Designing an antibody Fv against a polymerase beta nucleotidyltransferase domain

How does an antibody grip a surface where oily and charged side chains lie side by side? Our target, a polymerase beta nucleotidyltransferase domain-containing protein from the Bacteroidota/Chlorobiota group, poses that problem. A helical stretch offers proline, phenylalanine, leucine and isoleucine, then turns acidic. Nearby loops add tyrosine and arginine. Covering the nonpolar groups is generally favorable, but burying a charge without a partner is costly.

The target sequence: MILSDTEKENIIRVISRKIDGRLKIFIYGSRIRNIASKESDIDILILSEKTISNEAIRKIKIELSESLGGTKIDIVQSTFDSKSPFVQLIEDDAVLIWERT

The starting Fv: VH: QVQLKESGPGLVAPSQSLSITCTVSGFSLTSYAVHWVRQPPGKGLEWLGVITIRGKTHYNSALMSRVSISKDNSKSQVFLKMKSLQTDDTAMYYCARDEIDPEYGTIIIDYWGQGTSVTVSS VL: QAVVTQESALTTSPGETVTLTCRSSTGAVTEDQLANWVQEKPDHLFTGLIGGTSHRAPGVPARFSGSLIGDKAALTITGAQTEDEAIYFCALFYNRRWVFGGGTKLTVL

A model of the two together, with the target as the first chain:
Amino acid sequence: MILSDTEKENIIRVISRKIDGRLKIFIYGSRIRNIASKESDIDILILSEKTISNEAIRKIKIELSESLGGTKIDIVQSTFDSKSPFVQLIEDDAVLIWERT
Amino acid sequence: QVQLKESGPGLVAPSQSLSITCTVSGFSLTSYAVHWVRQPPGKGLEWLGVITIRGKTHYNSALMSRVSISKDNSKSQVFLKMKSLQTDDTAMYYCARDEIDPEYGTIIIDYWGQGTSVTVSS
Amino acid sequence: QAVVTQESALTTSPGETVTLTCRSSTGAVTEDQLANWVQEKPDHLFTGLIGGTSHRAPGVPARFSGSLIGDKAALTITGAQTEDEAIYFCALFYNRRWVFGGGTKLTVL
């Protein structure tokens, strides 16, 4: 996975501060497939107890992009009890970077 | 250039097992999932299963007791194994790649092999 | 298991617009089925055209478009060409598994 410890810490901090309850944060996409560069998009999967509002996701993306040097951030989200089709496809290959019970 | 090529036994006796190898080039199995699909003579397509980038498998529920998919990333090979073959398992067998599009939240099953013919003799 | 149903055959002419449909036995097809469209030409030449209902694979001509029409997924060919004569399959996604339709044989005369 092409992601520095500082980048991981920033991702975890920004997301976990804005979301309550049970939470898992994963990286997927090119950064886990050994085909990324430092300039590649960062693709994030969030599993949460409750659905996260579109406004909250937008604010998380903006803050992360700013703290990560303008890198494009993509976020896909589902709840633990209702996973979207795309989440069903990618979660097998996604890499867990942090969780809260 | 992305290519997938299937290689199988051609002819199999009833009740025996089938092994087919999909050899890929132009992409890495550490970056793309691979599907297996078959087409019986004069019929449509039947999805058999998928092996993901990290080796997780999902199978057609009607066939899952007989089908196994594995891979060897270093050899760029994906393997299909089926047991207890019968004459209605006669088909063209294909491997196919999928491409994940994170921006649009979807996949496309884009590149297919030429297929290999398997006949289960009666 | 879900059954995916397509027209068995359709005929069109060069320059015409034709729409192929893909129905699910489980209910309306939505974006959740991630509809894929695959073209089969002789001999056993398969090419993925569209995934996620409407997203064309790179290099697929713009005359091919995907959509939802009513409760079905649809492939529309706007300005059909003679080389579009082929069999077209849809595939629908259900809980980590894919189901293909029976295919539509498109004749262009």

Every structure here is predicted, and every binding outcome is computed from those structures, not measured. Antibody residues carry VH or VL and are numbered sequentially along each chain; all others belong to the target. We compare each variant with the template, the best design so far.

1. With tryptophan in place of VH Ile100 and methionine in place of VH Thr106, predicted binding is worse than the template's. The tryptophan keeps isoleucine's contacts with Phe86 and Ile90 and adds Leu89, while the methionine gives up a faint touch on Phe86. However, VH Thr52 and VH Ile53 lose hydrogen bonds to Asp93, so the bulky ring may be displacing its neighbors. We keep the template.

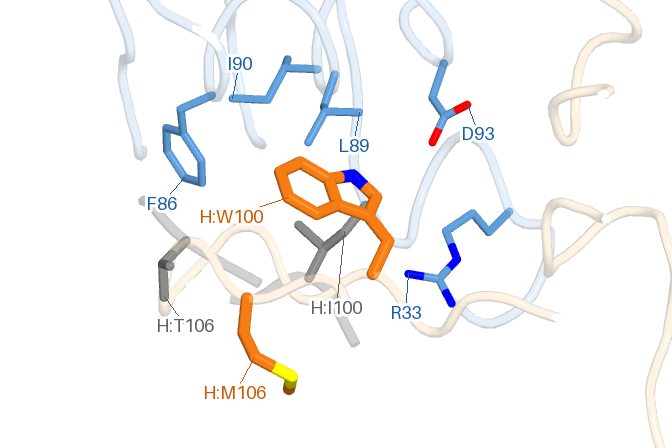
Tryptophan at VH 100 and methionine at VH 106 with target Arg33, Phe86, Leu89, Ile90 and Asp93; old side chains are gray, new ones orange and target residues blue. In every panel, a dashed line is a polar contact in that particular model; a bond that most other predictions lack is treated as absent in the text.

2. The predicted outcome of methionine in place of VH Thr106 and tryptophan in place of VL Phe93 is a large loss of binding. VH 106 stays peripheral. The phenylalanine lies against Pro85, Gln88 and Leu89; tryptophan trades the Gln88 packing for a hydrogen bond, and VL Arg96 loses its backbone bond to that residue. The larger ring may fit poorly, though it is not tested alone.

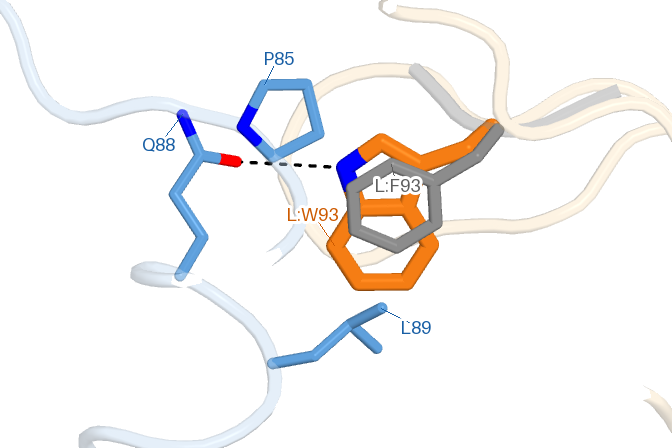
Tryptophan at VL 93 with target Pro85, Gln88 and Leu89.

3. Phenylalanine in place of VH Thr30, lysine in place of VH Pro102, isoleucine in place of VL Phe93 and glutamate in place of VL Arg96 render the binder less potent in the prediction. VH 30 still only grazes Arg33. The lysine leaves Tyr28 and forms salt bridges with Asp41 and Asp43. But the isoleucine retains only Leu89, and the glutamate replaces a salt bridge to Glu91 with a like charge near Asp92. These losses plausibly outweigh the new ion pairs.

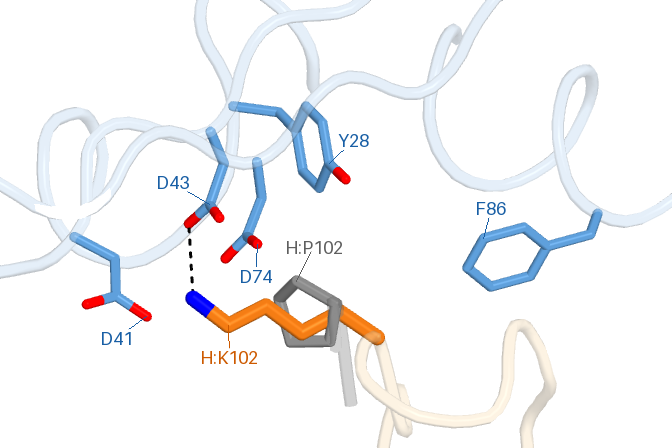
Lysine at VH 102 with target Tyr28, Asp41, Asp43, Asp74 and Phe86.

4. Under arginine in place of VL Asn95 and tyrosine in place of VL Arg96, computed affinity hardly moves. VL 95 remains at the fringe of Gln88. The tyrosine preserves the Gln88 contacts, exchanges the Glu91 salt bridge for a hydrogen bond, and removes a positive charge near Lys83. A neutral donor appears adequate here, but the template stays.

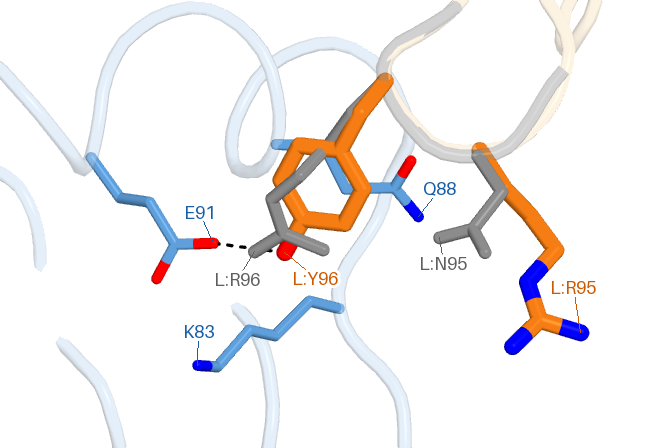
Tyrosine at VL 96 and arginine at VL 95 with target Lys83, Gln88 and Glu91.

5. Modelled binding with arginine in place of VH Lys56 and tryptophan in place of VH Ile100 falls below the template's. The arginine adds a salt bridge to Asp92. This time the tryptophan abandons Phe86, keeps Ile90 and spreads toward Tyr28, Gly29, Ile32, Arg33 and Asp93. Both variants carrying this ring fare worse despite its wider reach, suggesting that the compact isoleucine fits better.

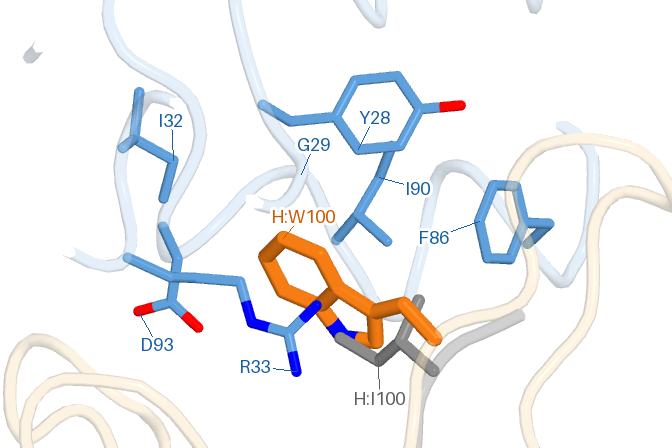
Tryptophan at VH 100 with target Tyr28, Gly29, Ile32, Arg33, Phe86, Ile90 and Asp93.

6. Threonine in place of VH His58 and leucine in place of VL Trp98 bring a predicted loss of binding. The histidine's hydrogen bond to Asp92 disappears, probably beyond threonine's reach. The tryptophan only brushes Leu89, yet in this variant VL Leu34 loses Leu89 and VL Phe93 loses Pro85 and Gln88. Perhaps it supports those side chains from behind.

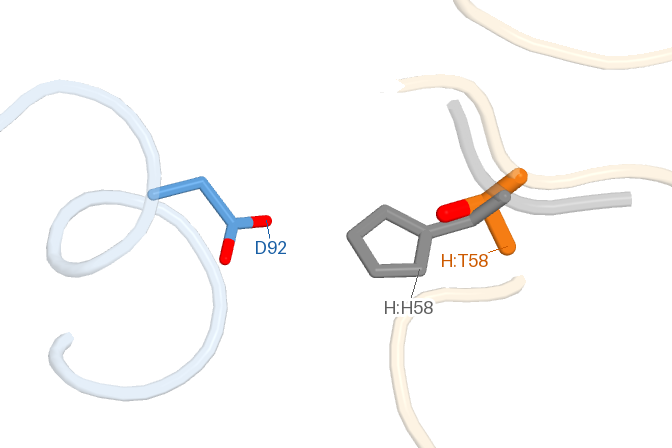
Threonine at VH 58 with target Asp92.

7. Aspartate in place of VH Gly105, leucine in place of VH Ile107, glutamate in place of VL Asp32 and aspartate in place of VL Phe93 make the binder far less potent in the model. The leucine and glutamate preserve contacts with Leu89 and Pro85, respectively, and VH 105 now rests against Phe86. VL 93, however, loses all steady contact. Replacing a ring with a carboxylate beside a nonpolar patch is a likely cost.

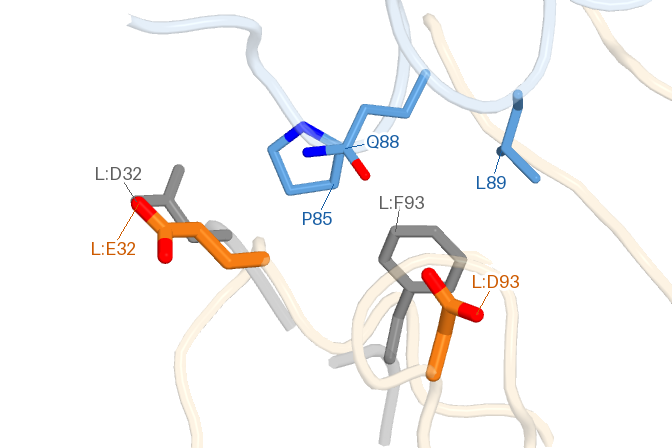
Aspartate at VL 93 and glutamate at VL 32 with target Pro85, Gln88 and Leu89.

8. With aspartate in place of VH Ser31 and isoleucine in place of VL Leu34, expected affinity stays about level. The aspartate keeps serine's contacts with Arg33 and adds a hydrogen bond to the Asn34 backbone, though VH Ile53 slips off Arg33. The new isoleucine covers Pro85 and Leu89 just as leucine does. We still have the starting design as our template.

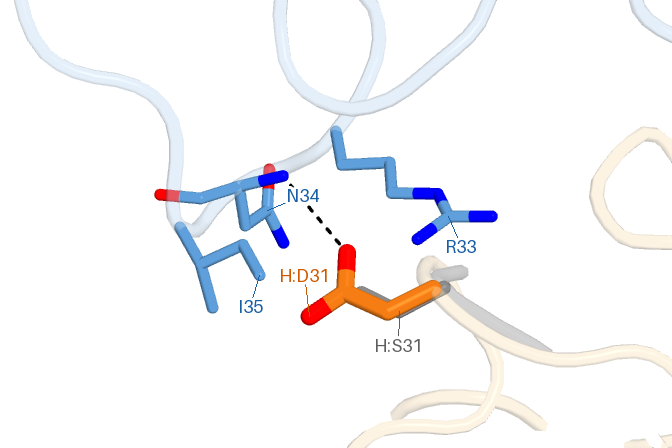
Aspartate at VH 31 with target Arg33, Asn34 and Ile35.

9. Predicted binding with phenylalanine in place of VH Pro102 and serine in place of VH Glu103 is better than the template's. Proline contacts Tyr28 and Asp43; the phenylalanine lies against Tyr28, Gly29 and Arg33, surfaces that suit a flat ring. The serine forfeits a salt bridge to Lys72 and makes no steady contact. The ring is the likelier source of the gain, although the pair is never separated. This becomes our template.

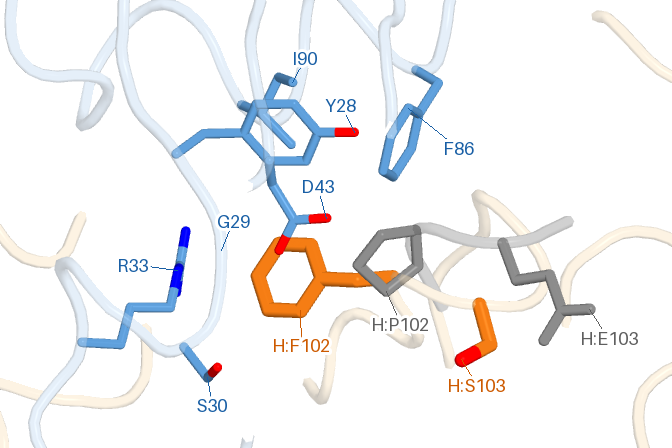
Phenylalanine at VH 102 and serine at VH 103 with target Tyr28, Gly29, Ser30, Arg33, Asp43, Phe86 and Ile90.

10. The computed outcome of alanine in place of VL Leu34 and glutamine in place of VL Asn95 is a large loss of binding. VL 95 remains marginal. Alanine keeps Pro85 but no longer reaches Leu89, and the neighbors shift: VL Asp32 leaves Pro85, and VH Ile100 moves from Phe86 to Leu89. A gap in the hydrophobic packing is a reasonable explanation. We discard the pair.

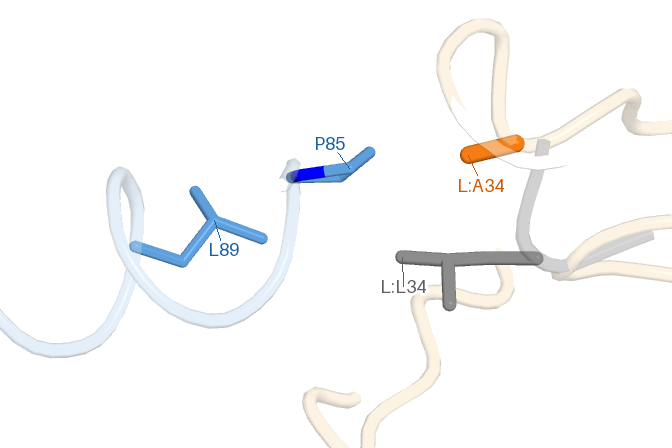
Alanine at VL 34 with target Pro85 and Leu89.

11. Leucine in place of VH Ile53, isoleucine in place of VH Lys56, glutamine in place of VH Gly105 and phenylalanine in place of VL Leu34 render the binder more potent in the prediction. VH 53 stays against Arg33 and Asp93 but loses a backbone hydrogen bond, and VH 56 still meets Asp92. The glutamine settles onto Phe86, the new phenylalanine adds Phe86 to Pro85 and Leu89, and VH Phe102 gains Ile90. Fuller coverage of the hydrophobic patch may explain the improvement. All four substitutions enter the template.

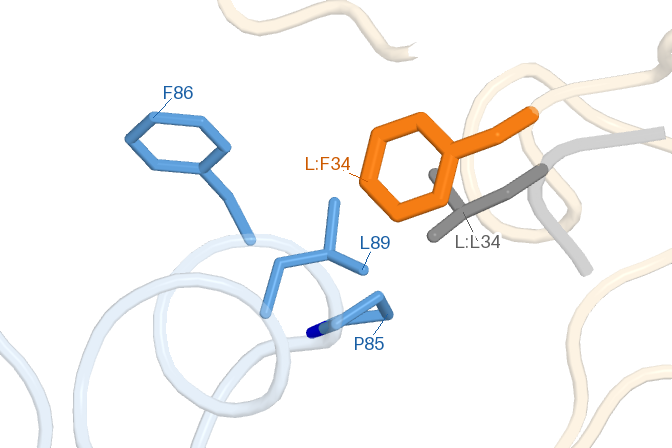
Phenylalanine at VL 34 with target Pro85, Phe86 and Leu89.

12. Under isoleucine in place of VH Leu53 and methionine in place of VH Phe102, modelled affinity moves downward. The isoleucine restores the backbone bond to Asp93. The methionine keeps Tyr28 and Ile90 but leaves Gly29 and Arg33 for Asp43, Val76 and Phe86. A flexible chain apparently does not replace what the ring provides, so the template stands.

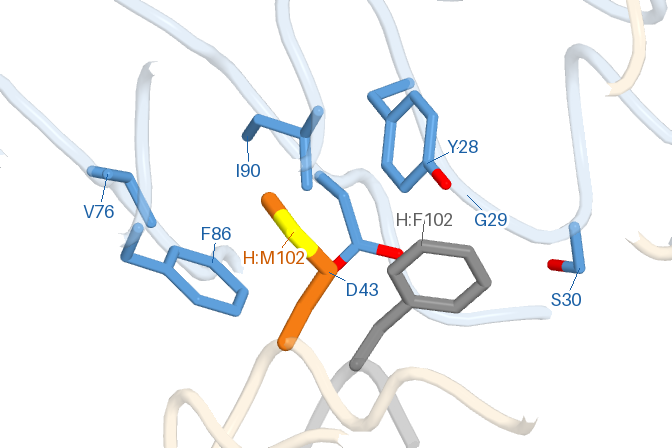
Methionine at VH 102 with target Tyr28, Gly29, Ser30, Asp43, Val76, Phe86 and Ile90.

13. With proline in place of VH Ile56, glycine in place of VH Ser103, arginine in place of VH Ile107 and methionine in place of VL Phe93, predicted binding is far worse than the template's. The proline still meets Asp92, and the glycine loses only a glancing contact with Asp41. The arginine brings a charge against Leu89, while the methionine keeps Leu89 but loses Pro85 and Gln88. Either could spoil the hydrophobic patch.

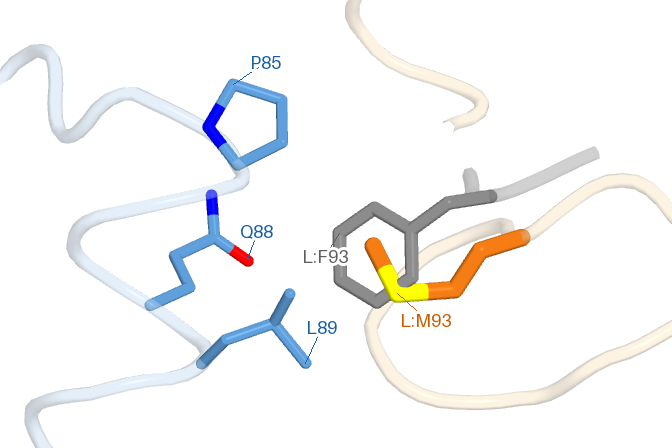
Methionine at VL 93 with target Pro85, Gln88 and Leu89.

14. Threonine in place of VH Leu53 and tyrosine in place of VH Ser103 yield no real change in computed binding. The threonine gives up Arg33 but hydrogen-bonds to Asp93 through both backbone and side chain, perhaps an even trade. The tyrosine merely skims Lys72. Neither is carried forward.

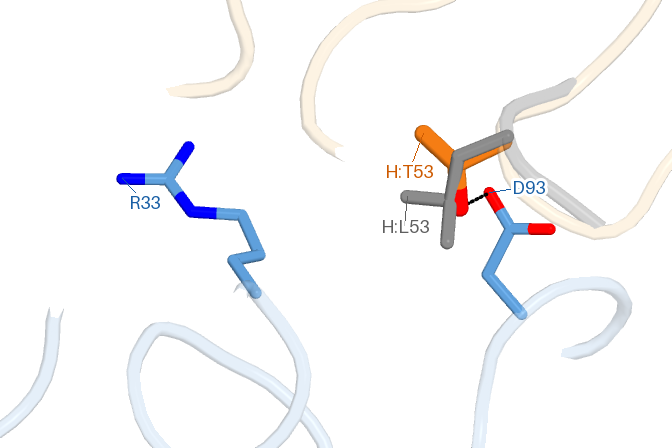
Threonine at VH 53 with target Arg33 and Asp93.

15. Tryptophan in place of VH Leu53, histidine in place of VH Arg54, tyrosine in place of VH Phe102 and aspartate in place of VL Phe93 leave the binder far less potent in the model. The tryptophan adds Ile32, the histidine maintains bonding to Asp93, and the tyrosine keeps phenylalanine's contacts. The aspartate again makes no steady contact, and VL Arg96 loses its bonds to Gln88 and Glu91. Suspicion falls on VL 93, as in variant 7.

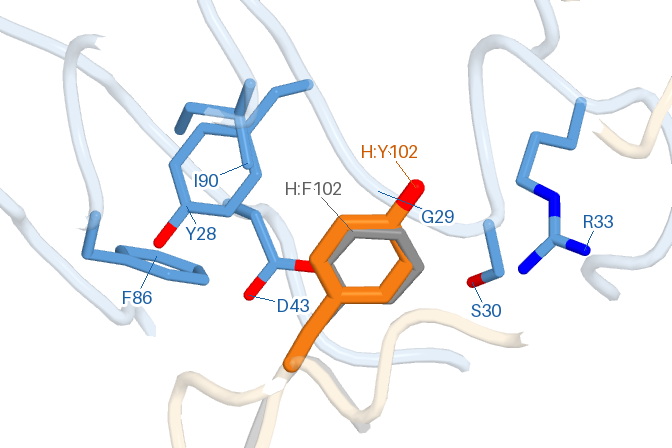
Tyrosine at VH 102 with target Tyr28, Gly29, Ser30, Arg33, Asp43, Phe86 and Ile90.

The best design overall is variant 11, with a confidently modelled interface and better predicted binding than the start. It carries VH Leu53, Ile56, Phe102, Ser103 and Gln105, together with VL Phe34.

Its sequence: VH: QVQLKESGPGLVAPSQSLSITCTVSGFSLTSYAVHWVRQPPGKGLEWLGVITLRGITHYNSALMSRVSISKDNSKSQVFLKMKSLQTDDTAMYYCARDEIDFSYQTIIIDYWGQGTSVTVSS VL: QAVVTQESALTTSPGETVTLTCRSSTGAVTEDQFANWVQEKPDHLFTGLIGGTSHRAPGVPARFSGSLIGDKAALTITGAQTEDEAIYFCALFYNRRWVFGGGTKLTVL

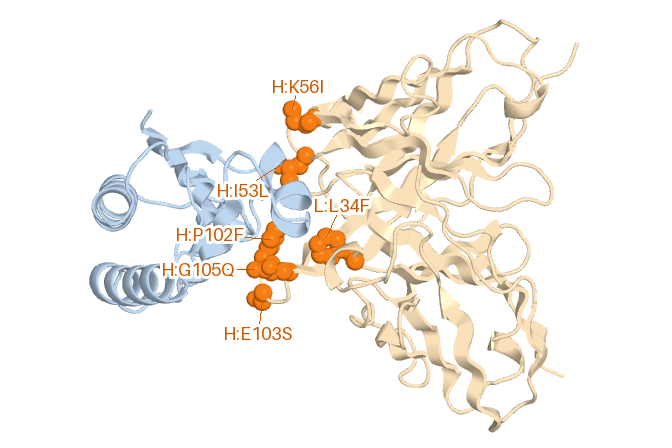
The final complex, with the target pale blue, the binder pale orange and side chains that differ from the start as orange spheres.

So what does this target want? The predictions favor close nonpolar coverage of Pro85, Phe86, Leu89 and Ile90: phenylalanine at VL 93, a substantial hydrophobe such as phenylalanine at VL 34, and isoleucine at VH 100 and VH 107, with glutamine at VH 105 alongside. They also favor phenylalanine at VH 102, against Tyr28, Gly29 and Arg33. The acidic edge calls for hydrogen-bond donors, with VH Thr52 and VH Arg54 at Asp93, VH His58 at Asp92, and arginine or tyrosine at VL 96 facing Glu91.

They disfavor replacing VL Phe93, shrinking VL 34 to alanine, putting tryptophan at VH 100, and bringing charges against the hydrophobic patch or acid beside Asp92. Because substitutions always come in groups, these assignments remain inferences. Across the variants, added salt bridges do not ensure better predicted binding, and the gains come with well-fitted packing.